Student: How does a binder grip a surface that mixes arginine-rich strands with hydrophobic patches and exposed backbone? That is the problem posed by this site on the gas vesicle protein GvpFL, from an Acidobacteriota bacterium.

Target: MPLLAYCLAEARDEISFPQAGVQGMPLRSVRSGNLECLVSDFETSSVAGRAPIKDAALEFNRTLQDLLKQSTIVPFRFPTVLADENELLEFLTEHAAEYEATLARLRGTVQIDIRVEMPDSESTTKPSGTEYLRSREARYDALQEIAAEFRRAGNEWVRQWRDRDTARGLRCSALLGREHVNAFLAAAKQLKLPQGCNARVSGPWPPAEFVKEK

Starting minibinder, 93 residues: GLELEIEADIPEDLPDGETIFESKDGEIDLEKEGDLLEVEIFLKDDDDPDDDYDMKFWFDNAKEIKSITSRRKKDGDDDDFELEIERRDEDDD

Backbone model:
Amino acid sequence: MPLLAYCLAEARDEISFPQAGVQGMPLRSVRSGNLECLVSDFETSSVAGRAPIKDAALEFNRTLQDLLKQSTIVPFRFPTVLADENELLEFLTEHAAEYEATLARLRGTVQIDIRVEMPDSESTTKPSGTEYLRSREARYDALQEIAAEFRRAGNEWVRQWRDRDTARGLRCSALLGREHVNAFLAAAKQLKLPQGCNARVSGPWPPAEFVKEK
Amino acid sequence: GLELEIEADIPEDLPDGETIFESKDGEIDLEKEGDLLEVEIFLKDDDDPDDDYDMKFWFDNAKEIKSITSRRKKDGDDDDFELEIERRDEDDD
Repeated sequence: MPLLAYCLAEARDEISFPQAGVQGMPLRSVRSGNLECLVSDFETSSVAGRAPIKDAALEFNRTLQDLLKQSTIVPFRFPTVLADENELLEFLTEHAAEYEATLARLRGTVQIDIRVEMPDSESTTKPSGTEYLRSREARYDALQEIAAEFRRAGNEWVRQWRDRDTARGLRCSALLGREHVNAFLAAAKQLKLPQGCNARVSGPWPPAEFVKEK
Repeated sequence: GLELEIEADIPEDLPDGETIFESKDGEIDLEKEGDLLEVEIFLKDDDDPDDDYDMKFWFDNAKEIKSITSRRKKDGDDDDFELEIERRDEDDD
């Protein structure tokens, strides 16, 4: 029976599973050393051909969110389908040291995302080369200042911070202990942003942005 | 009640980086890096901004995805969500 893989977790405590996962199938764990992989049986005939996949990704996301409430997890991509439990055990054995180290490093944490939107200045006047470069530098500086404000607001709780430019502004990811989520969200909600800028705070999520140490 | 729908019709040549599909009902944010596609779906609640809905997941095969449609139907205390992913025909050429 093919298996849908949800996430990796530490094999430390018994996790209480939701009653059903994707396709209504029960979740179960497959353990290998200090790793626990959460899976369910997966009927591949329901995704065969070109019929749209209905609600499976929604069910997957809900399952991950329920599991995240109990433990730090590293999520699989959707859909990750293994032919059987033996294939999964081979994968776990091959990657055990890497995932064990990653899960130990991320233990007790979650990720909060902050998406900052800053309007593009669409001028009908063509700026000079110098004016263009100064405008881009000013935008970059303003976005970094907004990120610094969120970072400062969460300074007591945030263990690691990453951000990158996006089409509409900036995407920030904060890694923090799960016990500090509500405090961070409250602090972030109180920040005032420059006129025209908006921020959307979301999560908690699995700490996917922090799986790689870079 | 509240009935919302948002759809992302994904071109075959979606560029790497962020692409956003938005409407009055919400937003689908795609972040592509090669074949990897991170999807975040945001469905609004205009009457209660603190009750917006967020969903996030990751696909391994960005080229396979033709469209993503998400719906929210809120009626009293009932808050129902749907998600449909349409796959693209494989191109042998």

Tutor: We compare each mutant with the incumbent, the best design so far. The structures are modelled, so every effect on binding is a prediction rather than a measurement. Mutations always refer to the binder.

Student: What do E18S and D29E do, in strands 2 and 3?

Tutor: Predicted binding is about the same, so the starting design stays. Serine loses the salt bridge to target R115 but still hydrogen-bonds to the target's A167 backbone. The longer acid at 29 keeps its own bridge to R115.

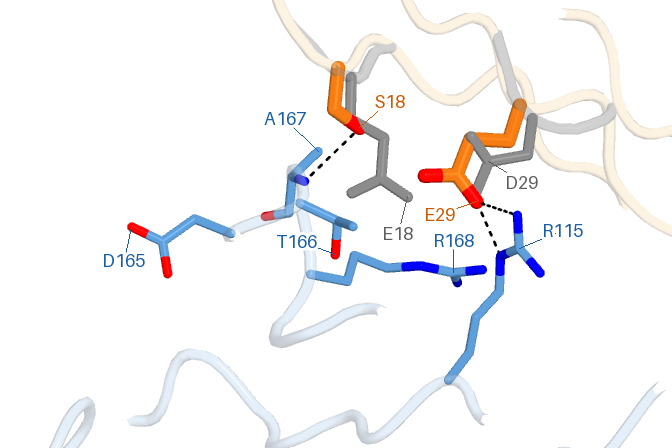
E18S and D29E near target R115, T166 and A167, with old side chains gray, new ones orange and target residues blue. Throughout, dashed lines are the polar contacts of just the one model drawn; the text counts only contacts that most of the models share.

Student: And D60A in strand 5, with K73E in strand 6?

Tutor: The pair is predicted to boost binding and becomes the incumbent. Aspartate lay against target R77 without a salt bridge, whereas alanine forms a backbone hydrogen bond with target F78. Position 73 makes no lasting contact either way. Better backbone pairing may explain the gain, but neither mutation is tested alone.

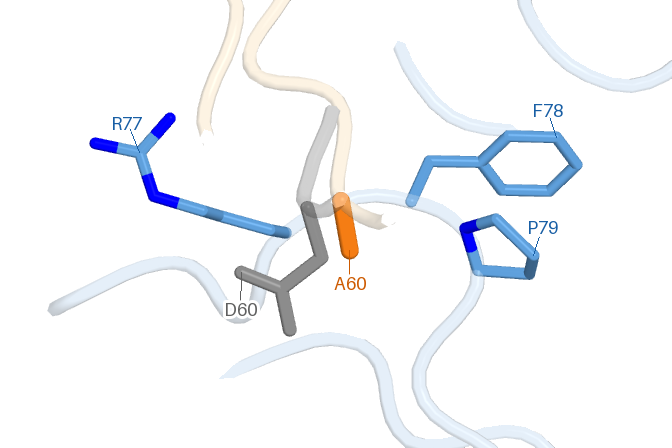
D60A beside target R77, F78 and P79.

Student: What about E31P, in strand 3?

Tutor: Predicted binding is far weaker, with no reliable bound arrangement. The glutamate bridged target R115, R164 and R171. Proline removes that charge and a backbone NH, so it probably costs both attraction and strand regularity.

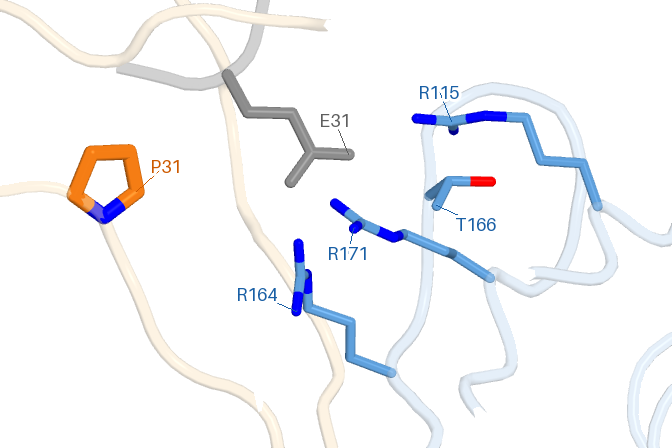
E31P overlaid on the incumbent's pose, near target R115, R164 and R171.

Student: How does M55E fare, in strand 5?

Tutor: The modelled interaction gets stronger, and this mutation is carried forward. Methionine only grazed target L58 and W205. Glutamate rests against L58, hydrogen-bonds to target N61 and bridges target R62, apparently suiting a spot where greasy and polar groups meet.

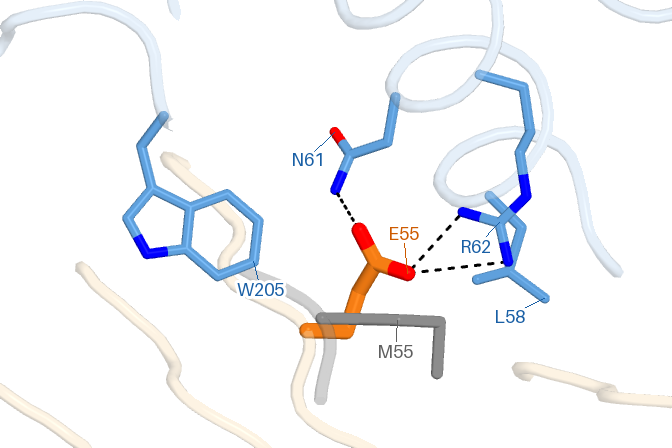
M55E among target L58, N61, R62 and W205.

Student: And Y53E, in the same strand?

Tutor: It is predicted to diminish binding. Tyrosine brushed target L58 and R62. Glutamate gains a bridge to R62, but binder E55 loses its hydrogen bond to target N61. The neighbouring acids may compete for the same arginine.

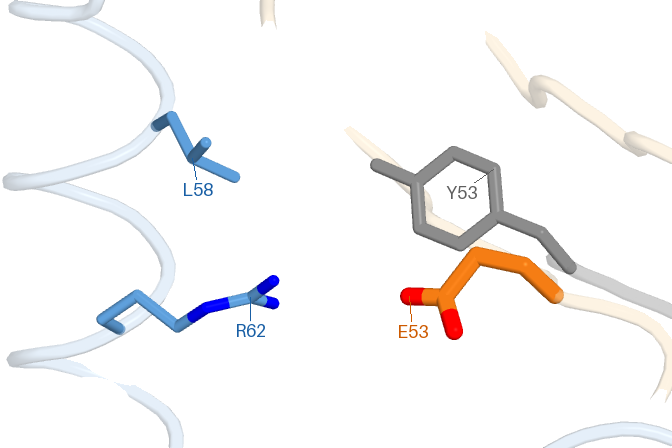
Y53E near target L58 and R62.

Student: What happens with I20L in strand 2 and F59Y in strand 5?

Tutor: This mutant is far inferior by the score, and its placement is uncertain. I20 lay against target R168, and F59 against target A57 and F78. An added hydroxyl might suit that nonpolar patch poorly, though either mutation could be responsible.

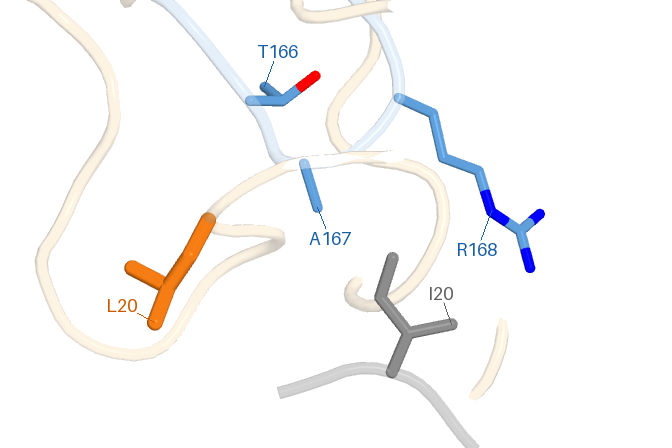
I20L overlaid on the incumbent's pose, near target T166, A167 and R168.

Student: What of F57V in strand 5, with E82R in strand 7?

Tutor: Predicted binding is weaker. Phenylalanine covered target A57, L58 and N61, while the smaller valine hardly reaches A57 and N61. Arginine turns a glancing contact with target D55 into a salt bridge, which seemingly cannot offset the lost packing.

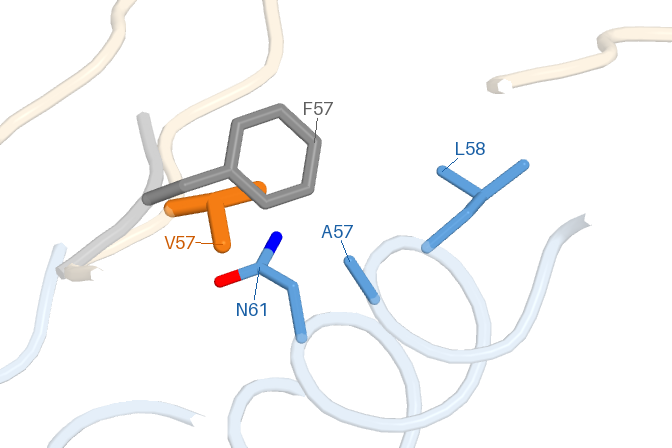
F57V facing target A57, L58 and N61.

Student: And E22D in strand 2, with F57Q?

Tutor: The modelled interaction gets much weaker. Aspartate keeps the bridge to target R168 but no longer lies along it. Glutamine touches target A57 and hydrogen-bonds to its backbone, yet abandons L58 and N61. Both replacements of F57 suggest that the ring's coverage matters, although neither comes alone.

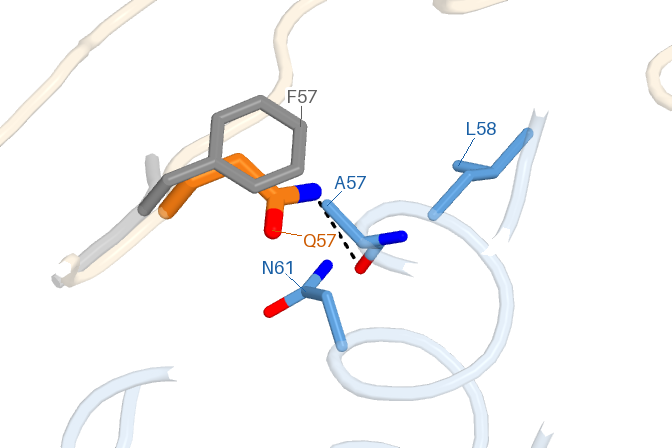
F57Q facing target A57, L58 and N61.

Student: What does R87K do, in strand 7?

Tutor: Predicted binding hardly changes, so the incumbent stands. Arginine hydrogen-bonded to the target backbone at A48 and G49, and lysine uses V47 instead. Both lie against target I53, so either long, basic side chain seems adequate.

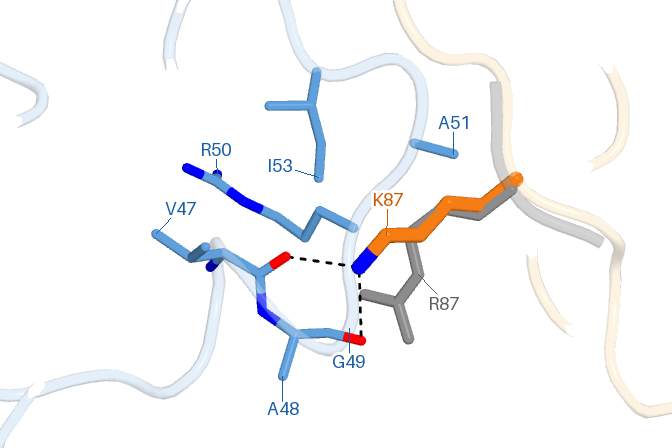
R87K beside target V47, A48, G49 and I53.

Student: And W58Y, in strand 5?

Tutor: It is level by the score and is not kept. Tyrosine preserves tryptophan's contacts with target R77 and A208 and its backbone bond to target F78. It trades contact with target P206 for a hydrogen bond to target E209, apparently an even exchange.

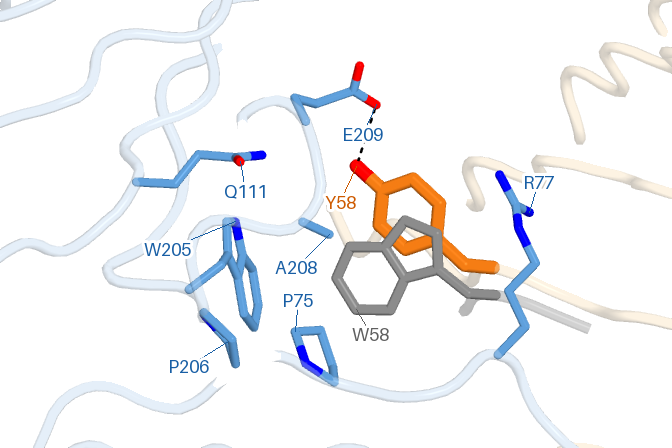
W58Y among target R77, P206, A208 and E209.

Student: How about E84D, in strand 7?

Tutor: That is predicted to diminish binding. Glutamate lay against target P52 and K54, while the shorter aspartate reaches only K54. Binder E31 also loses its bridges to target R115 and R171. The charge is unchanged, so length probably matters.

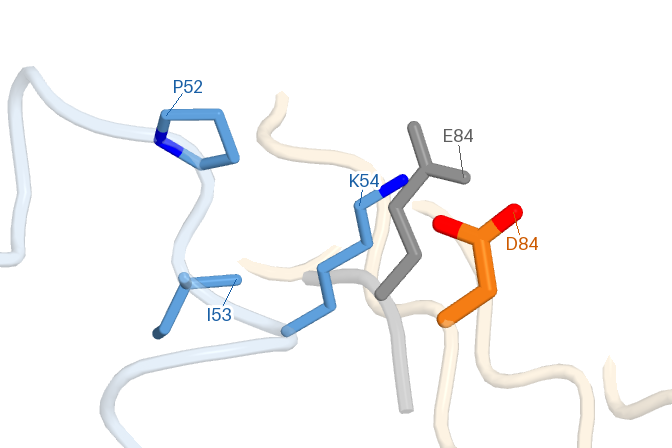
E84D beside target P52, I53 and K54.

Student: Suppose K56F accompanies W58Y in strand 5?

Tutor: The modelled interaction is about as strong, and the incumbent remains. Lysine bridged target D113 but sat near the like charges of target R115 and R171. Phenylalanine lies against D113 and R171 and keeps the backbone bond to target N61, so losing attraction and repulsion together may cancel out. Y58 now hydrogen-bonds to R171 as well as target E209.

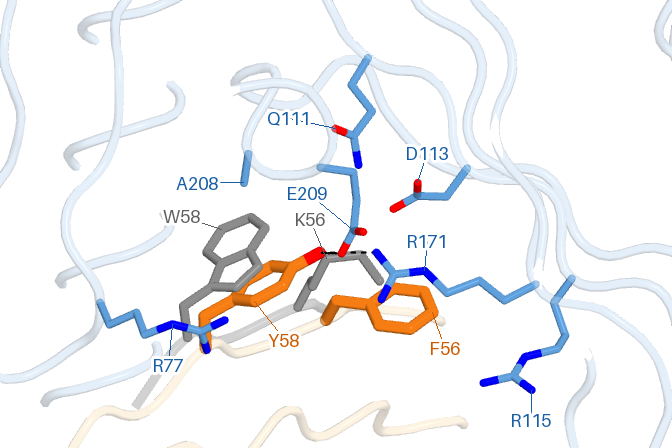
K56F and W58Y near target R77, D113, R115, R171 and E209.

Student: What about A60K?

Tutor: Predicted binding stays much the same, so alanine is retained. Lysine adds contacts with target R77, P79 and T80 and keeps the backbone bond to target F78. That shared bond may count for more than side-chain size.

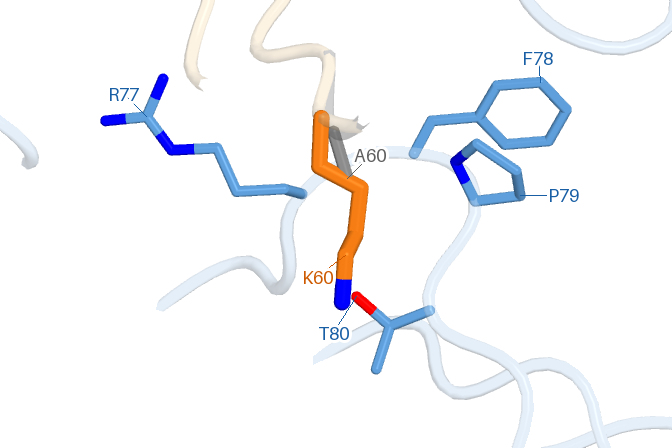
A60K alongside target R77, F78, P79 and T80.

Student: And L37V in strand 4, with F59Q?

Tutor: Predicted binding is much weaker, and no dependable complex emerges. L37 only skimmed target R77, whereas F59 sat against target A57 and F78. Putting a polar amide on that hydrophobic patch is the likelier cause, though valine could contribute.

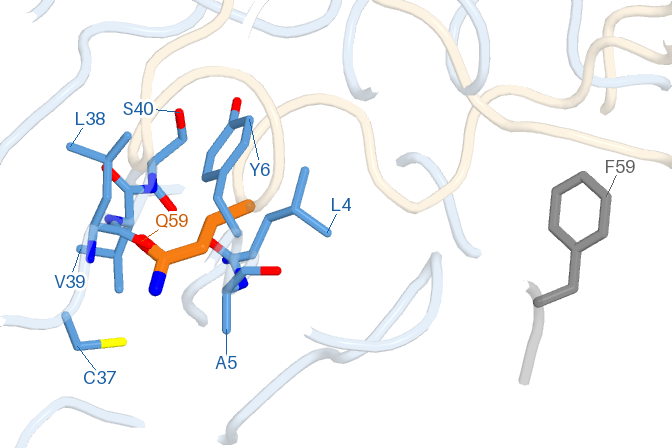
F59Q overlaid on the incumbent's pose, with target L4, A5, Y6 and C37 to S40 drawn.

Student: What comes of D29E with L83I, in strand 7?

Tutor: The pair is inferior by the score. E29 still bridges target R115 but approaches the like charge of target E117. Isoleucine keeps leucine's contact with target L58 yet loses the backbone bonds to target D55, and binder I85 loses its pairing with target I53. D29E appeared earlier in a neutral pair, so I suspect the branched isoleucine disturbs this backbone alignment.

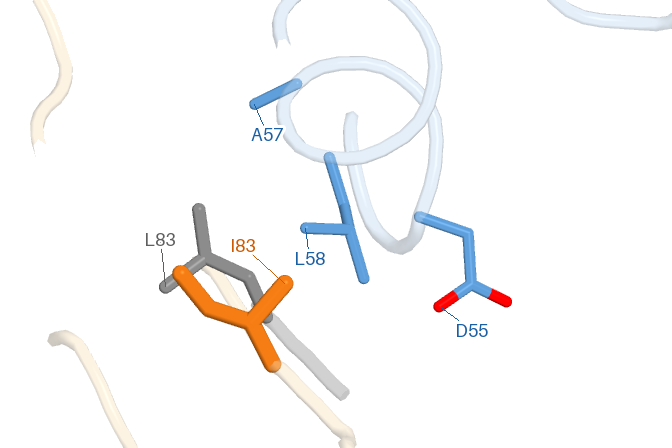
L83I near target D55, A57 and L58.

Student: And D54Y with F59W, both in strand 5?

Tutor: The modelled interaction gets weaker. Tyrosine lies against target R200, S202 and W205 but gives up aspartate's bridge to R200. Tryptophan keeps target F78 and reaches target I53 and P79, while leaving target A57. Either the lost charge or the extra bulk could be the cost.

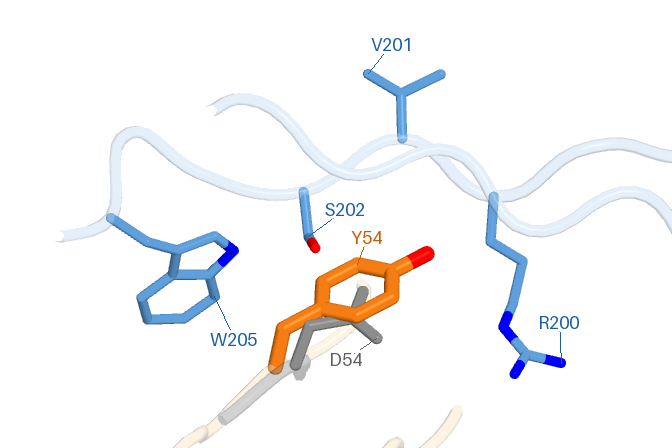
D54Y beside target R200, S202 and W205.

Student: Which design is best overall?

Tutor: The one carrying M55E, D60A and K73E. Its predicted binding is far stronger than the starting design's, and its interface is modelled with confidence.

Final design: GLELEIEADIPEDLPDGETIFESKDGEIDLEKEGDLLEVEIFLKDDDDPDDDYDEKFWFANAKEIKSITSRREKDGDDDDFELEIERRDEDDD

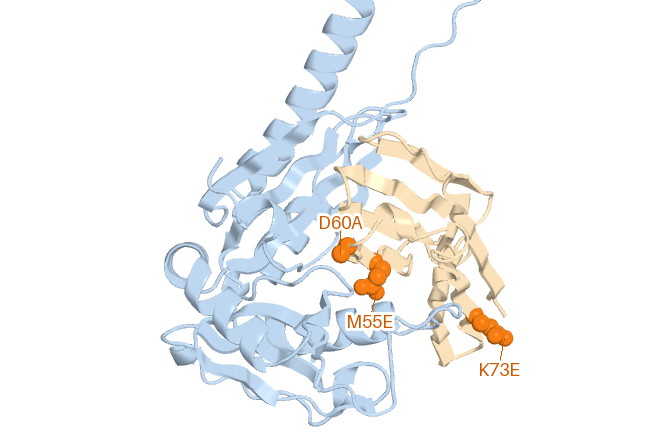
The final complex, with the target pale blue, the binder pale orange and side chains that differ from the start as orange spheres.

Student: So what does this target want from a binder?

Tutor: The predictions favor acids facing its arginines, notably binder E31 at target R115, R164 and R171, and binder E55 at target R62. They favor phenylalanine at binder 57 and 59 over target A57, L58 and F78, though that evidence comes from paired mutations. Binder 58 accepts tryptophan or tyrosine, 87 arginine or lysine, and 60 alanine or lysine, with its backbone bonded to target F78. Binder L83, E84 and I85 hold the target loop from P52 to D55.

They argue against proline at binder 31, another acid at 53 beside E55, and a shorter acid at 84. More tentatively, avoid smaller or polar replacements at 57, added polarity or bulk at 59, and isoleucine at 83.